User: A phenylalanine flanked by acidic residues marks a helix of Sedlin from Taphrinales, the target of this nanobody.

Target: MITLVGVIGRQDKPLYLKTYENERYSDARLIELAFAACDIFHERIETKARLNDSYFGRLIALEGILLFGSMSNTQIRFVIALQEKTVVINEGKVRHVLSRIQAEYTRAVMNPFHLARVDENGPIVSSNMDRAISQIVASWSHS

Starting nanobody: DVQLVESGGGLVQPGGSLRLSCAASESIFSNSFMAWYRQGPGEQRELVAVITSLGGTYYADSVKGRFTISRDNAKNMVYLLMSNLRPEDTAVYYCNRGTNGPWGQGTQVTVSS

Folding the sequences together gives this model.
């Protein structure tokens, strides 16, 4: 089950950060892990060869929770947390979810009202994005 | 091994302000986010604010707009400026780089009329 969706802007600014139904970890714990993931992104970019793929894979693995991430060409990072029941995770499914989240981010920031009022590093406030991300999160459980 | 020292707490009236300080060892501070937590009487420790190594910030909804986190990387210091304090903000405040200890002693903030 997806329990967190994060969109992290340049300079590690949290542009969108939502938690979802989680029985094992507090919302605060999930948010901490999203920011720990920022440090993991930074480390991998600096210490490893550049990735040809936007997908960074598994960033954090703890008991009962996994964090996965991707990064756009504009250095916007996308993070999900999965409350894990089993060891095996379909990474193709994870890639797809992250790409859908990126598409919704792009749609939200391309809104003329957003562009006219807020720089790209401002928080995203969009009920349309909230609904779209909630639908993506709900669809995880049915696949 | 003392790696975290919180200070600046005290007794304050509702609506008042306090500035908390956290001195951290270089081994804790370097290339890591830092956060402030608080624990009220009979409550679990909760996240209050986060600042990343690059200066990105996050605030819990209960303190957003009233608290400001900042850091001084040259001095290995993290600060929490608390404004418009409420009785619900009464707690021991801790800084750390997440839940992976060690924890300092914390600093007591008491807001009472």

Advisor: That is target F35, numbering each chain sequentially rather than by an antibody scheme. All structures and binding effects here are computed predictions, not laboratory measurements. Each variant edits the parent sequence, the best binder so far.

User: Binder Y58, in CDR2, rests against target L17, I31 and F35. Would Y58L make the complex more or less stable?

Advisor: Less stable, by prediction. No reliable pose emerges, but leucine may cover this hydrophobic patch less well than a ring.

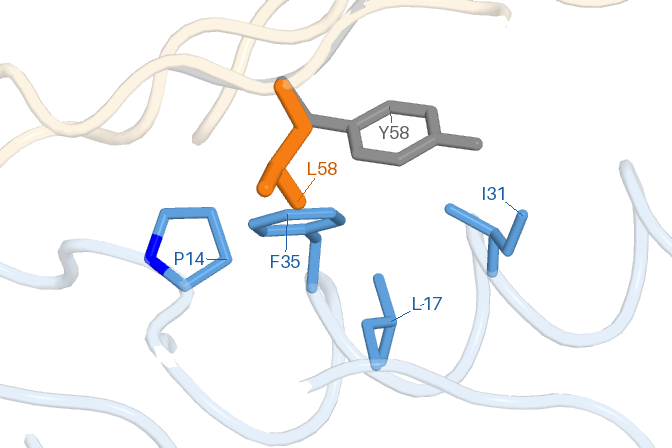
Y58L laid onto the parent's pose, with the old side chain gray, the new one orange, and target L17, I31 and F35 blue. Dashes in these pictures mark polar contacts in a single prediction; some don't hold up in repeat predictions, and the text doesn't count them.

User: Binder G56 forms a backbone-to-backbone hydrogen bond with target Q11. True or false: G56D would cost some binding.

Advisor: True, predicted binding drops. The binder's placement is uncertain; aspartate might strain the backbone or repel target D12.

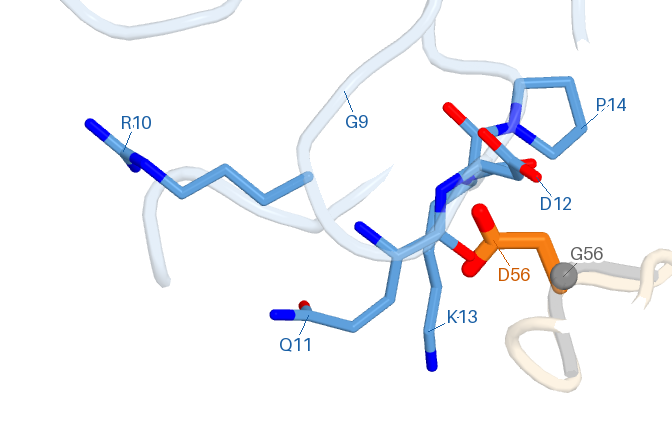
G56D laid onto the parent's pose beside target Q11, D12 and K13.

User: Binder L54, in CDR2, leans on target D12. Is the L54F variant worse at binding than the parent sequence?

Advisor: No, it is predicted to be equivalent, and is not kept. The ring meets target H42 instead, and binder T99 gains a backbone hydrogen bond to target E32. Gains and losses may cancel.

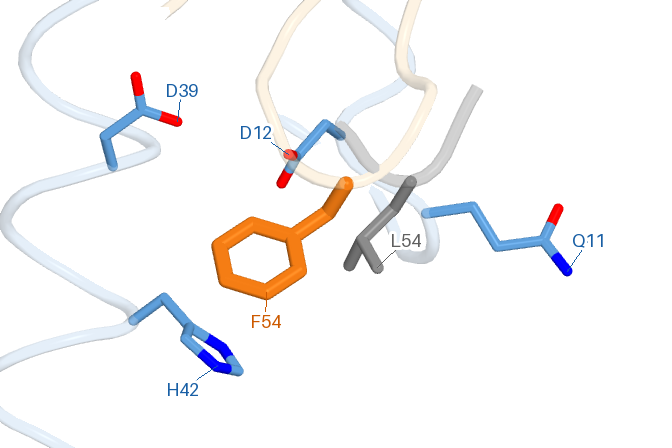
L54F with target Q11, D12, D39 and H42.

User: Is Y58V, replacing the tyrosine over target L17, I31 and F35, worth pursuing?

Advisor: No, it is expected to bind worse. Its pose is unresolved, but short, branched valine probably cannot span the patch.

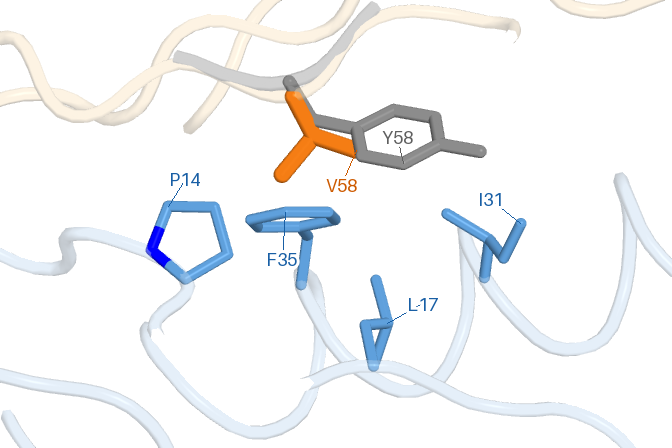
Y58V laid onto the parent's pose near target L17, I31 and F35.

User: Binder N31, in CDR1, only grazes target D39. What does N31D do to affinity?

Advisor: It leaves predicted affinity about the same, so the parent sequence stays. Aspartate also just brushes D39, perhaps too peripherally for its charge to matter.

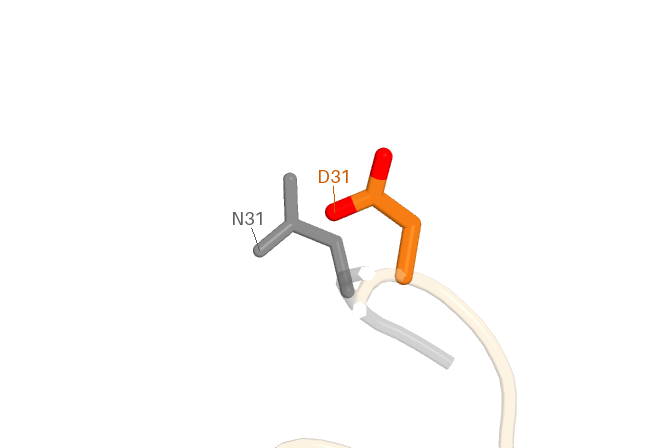
N31D, with no target residue close enough to draw.

User: Does Y58A, removing the ring that touches target L17, I31 and F35, strengthen or weaken the complex?

Advisor: It weakens the modelled complex and leaves no trustworthy pose. Leucine, valine and alanine all fall short, suggesting a need for broad aromatic surface.

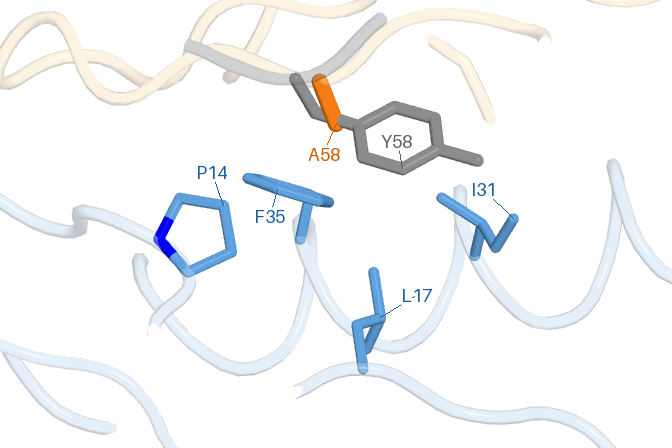
Y58A with target P14, L17, I31 and F35.

User: Binder V50, in CDR2, sits against target F35. With V50P, would the complex be more or less stable?

Advisor: More stable, as computed, so V50P enters the parent sequence. Proline also touches F35, so the contacts don't explain the gain; its rigid ring may steady CDR2.

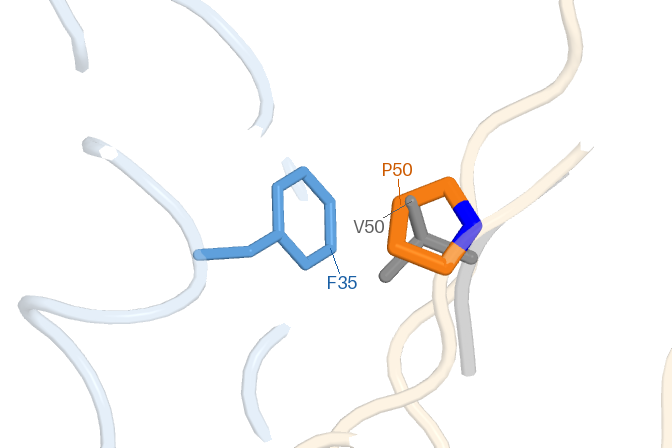
V50P beside target F35.

User: True or false: P50G, replacing that proline against target F35, would cost binding.

Advisor: True, and the predicted loss is large. No dependable pose results; glycine probably leaves a gap beside F35 and loosens the backbone.

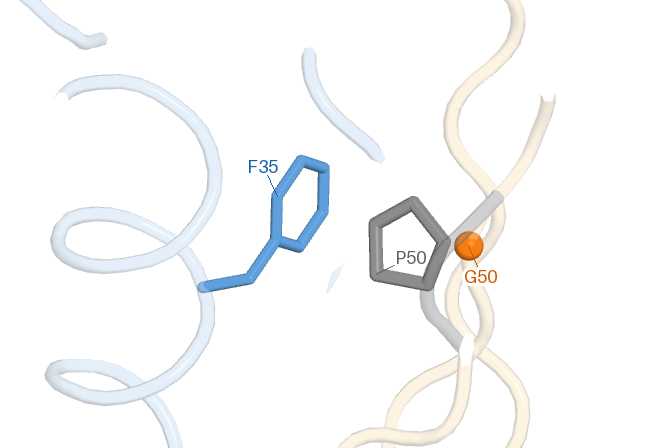
P50G beside target F35.

User: Binder Y58 still covers target L17, I31 and F35. Does the Y58W variant bind worse than the parent sequence?

Advisor: No, it is predicted to bind better, and Y58W is carried forward. Tryptophan contacts I31 and F35 but not L17. Its larger ring may cover those helix residues more fully.

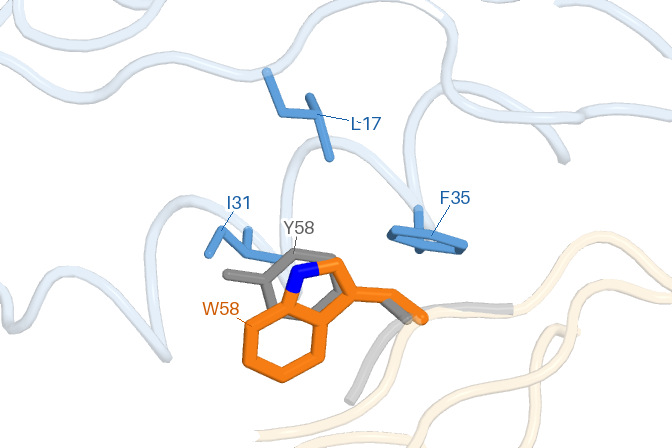
Y58W with target L17, I31 and F35.

User: Binder T52 hydrogen-bonds to target D12 and nestles against it and F35, while binder S53 skims target D39. Is T52S/S53K worth pursuing?

Advisor: Yes, modelled binding improves, and both edits join the parent sequence. S52 keeps threonine's contacts, and K53 lightly touches D12. Serine may fit more easily, or lysine may complement the acidic surroundings; neither edit is tested alone.

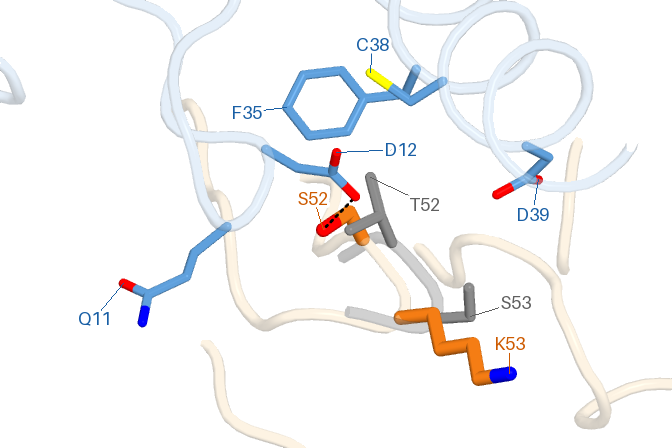
T52S/S53K with target D12, F35 and D39.

User: Binder F33, in CDR1, contacts target E32, F35 and A36, with a backbone hydrogen bond to D39. Binder W58 covers target I31 and F35. What does F33L/W58F do to affinity?

Advisor: It reduces predicted affinity sharply. L33 gives up A36, binder S52 loses target F35, and binder L54 leaves target Q11 and D12. F58 does reach target L17, and binder K53 gains a backbone hydrogen bond to D39. The smaller side chains may reseat the binder unfavorably, though neither can be singled out.

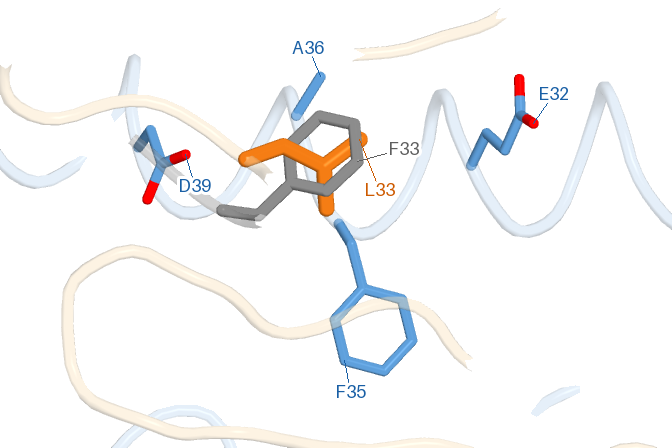
F33L with target E32, F35, A36 and D39.

User: Binder G98, in CDR3, hardly reaches target E32. Does G98H strengthen or weaken the complex?

Advisor: Neither, in the prediction, so glycine stays. Histidine's contact with E32 is just as marginal, probably leaving it little to contribute.

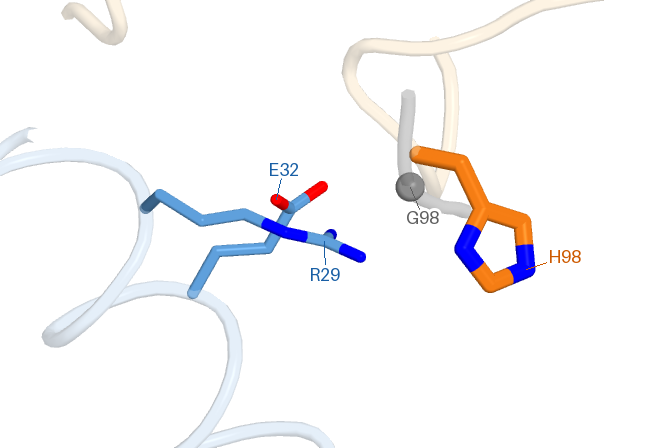
G98H with target R29 and E32.

User: Binder S52 hydrogen-bonds to target D12 and touches F35, while binder T57 brushes target P14 and F35. Would S52W/T57H make the complex more or less stable?

Advisor: Far less stable, as modelled. H57 remains peripheral, while W52 presses against target I8, D12, P14, F35 and C38 and hydrogen-bonds to F35's backbone instead of D12. Binder L54 loses target D12 and H42, and binder G56 loses its bond to target Q11. Tryptophan's bulk may pry CDR2 away, though histidine could share responsibility.

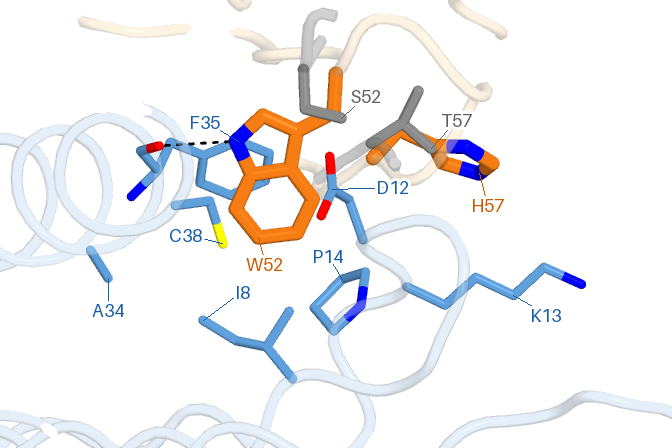
S52W/T57H with target I8, D12, P14, F35 and C38.

User: Binder S52 still meets target D12 and F35, and binder T99, in CDR3, now only skims target R29 and E32. True or false: S52G/T99D would cost binding.

Advisor: False; predicted binding is retained, though the parent sequence stays. G52 loses the D12 hydrogen bond and most of its packing, but binder K53 and L54 gain backbone hydrogen bonds to D12, as D99 does to E32. These may compensate.

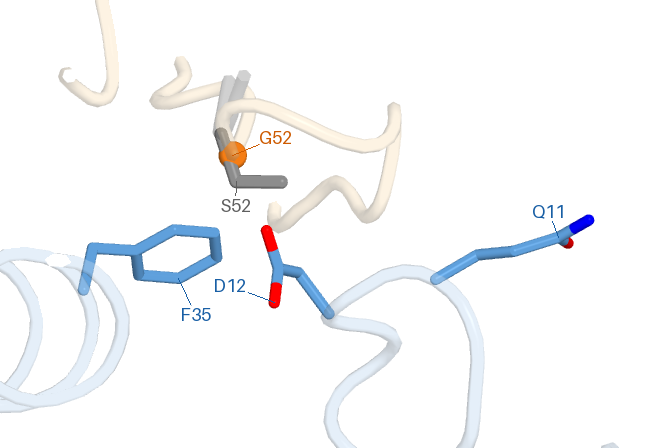
S52G with target Q11, D12 and F35.

User: Binder P50 touches target F35, and binder L54 touches target Q11, D12 and H42. Is P50V/L54S worse at binding than the parent sequence?

Advisor: Yes, it is predicted to be worse. V50 still meets F35, while S54 keeps Q11 and D12 but misses H42. Undoing the favorable proline probably contributes; serine's share is unknown.

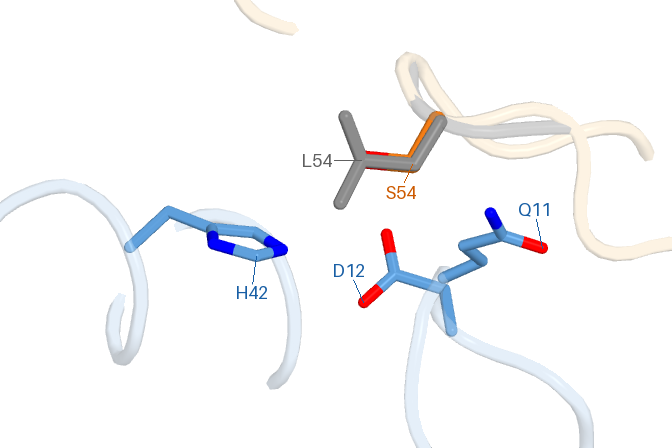
L54S with target Q11, D12 and H42.

User: Is S52Y, replacing the serine against target D12 and F35, worth pursuing?

Advisor: No, computed binding is far worse, with no convincing pose. Together with the tryptophan-containing variant, this suggests there is little room here.

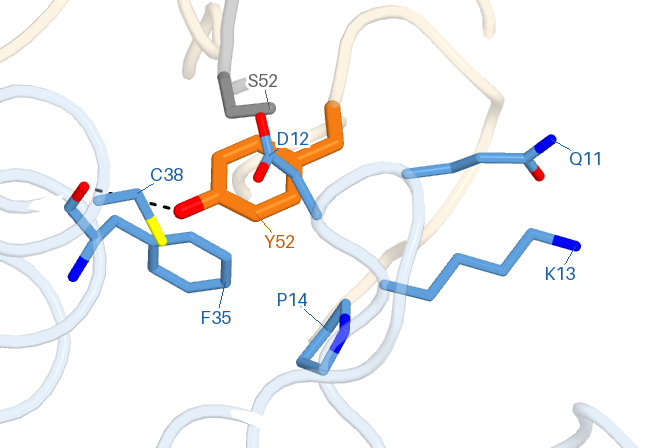
S52Y with target D12, P14, F35 and C38.

User: Which design comes out best, and what does this target want?

Advisor: The best carries V50P/T52S/S53K/Y58W. It is predicted to bind far better than the start, with a confidently modelled interface.

Final nanobody: DVQLVESGGGLVQPGGSLRLSCAASESIFSNSFMAWYRQGPGEQRELVAPISKLGGTWYADSVKGRFTISRDNAKNMVYLLMSNLRPEDTAVYYCNRGTNGPWGQGTQVTVSS

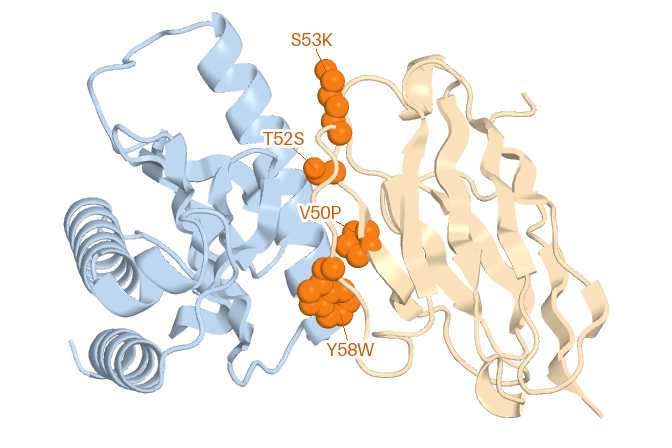
The whole final complex, target pale blue and binder pale orange, with side chains that differ from the start as orange spheres.

The predictions favor surrounding target F35 with a large aromatic at binder position 58, preferably tryptophan, proline at 50 and a small residue at 52, best seen as serine paired with K53. Binder F33 adds its ring to this cluster. Binder L54 and G56 hold the target's Q11–D12 loop, with phenylalanine tolerated at 54. In the binder's framework, Y37 hydrogen-bonds to target E32 and L47 rests on target A28 and I31, though neither is varied.

The edits tried at binder positions 31, 98 and 99 offer no evident gain. The predictions favor avoiding aliphatic side chains at 58, glycine at 50, aspartate at 56, bulky rings at 52, and shrinking 33 and 58 together.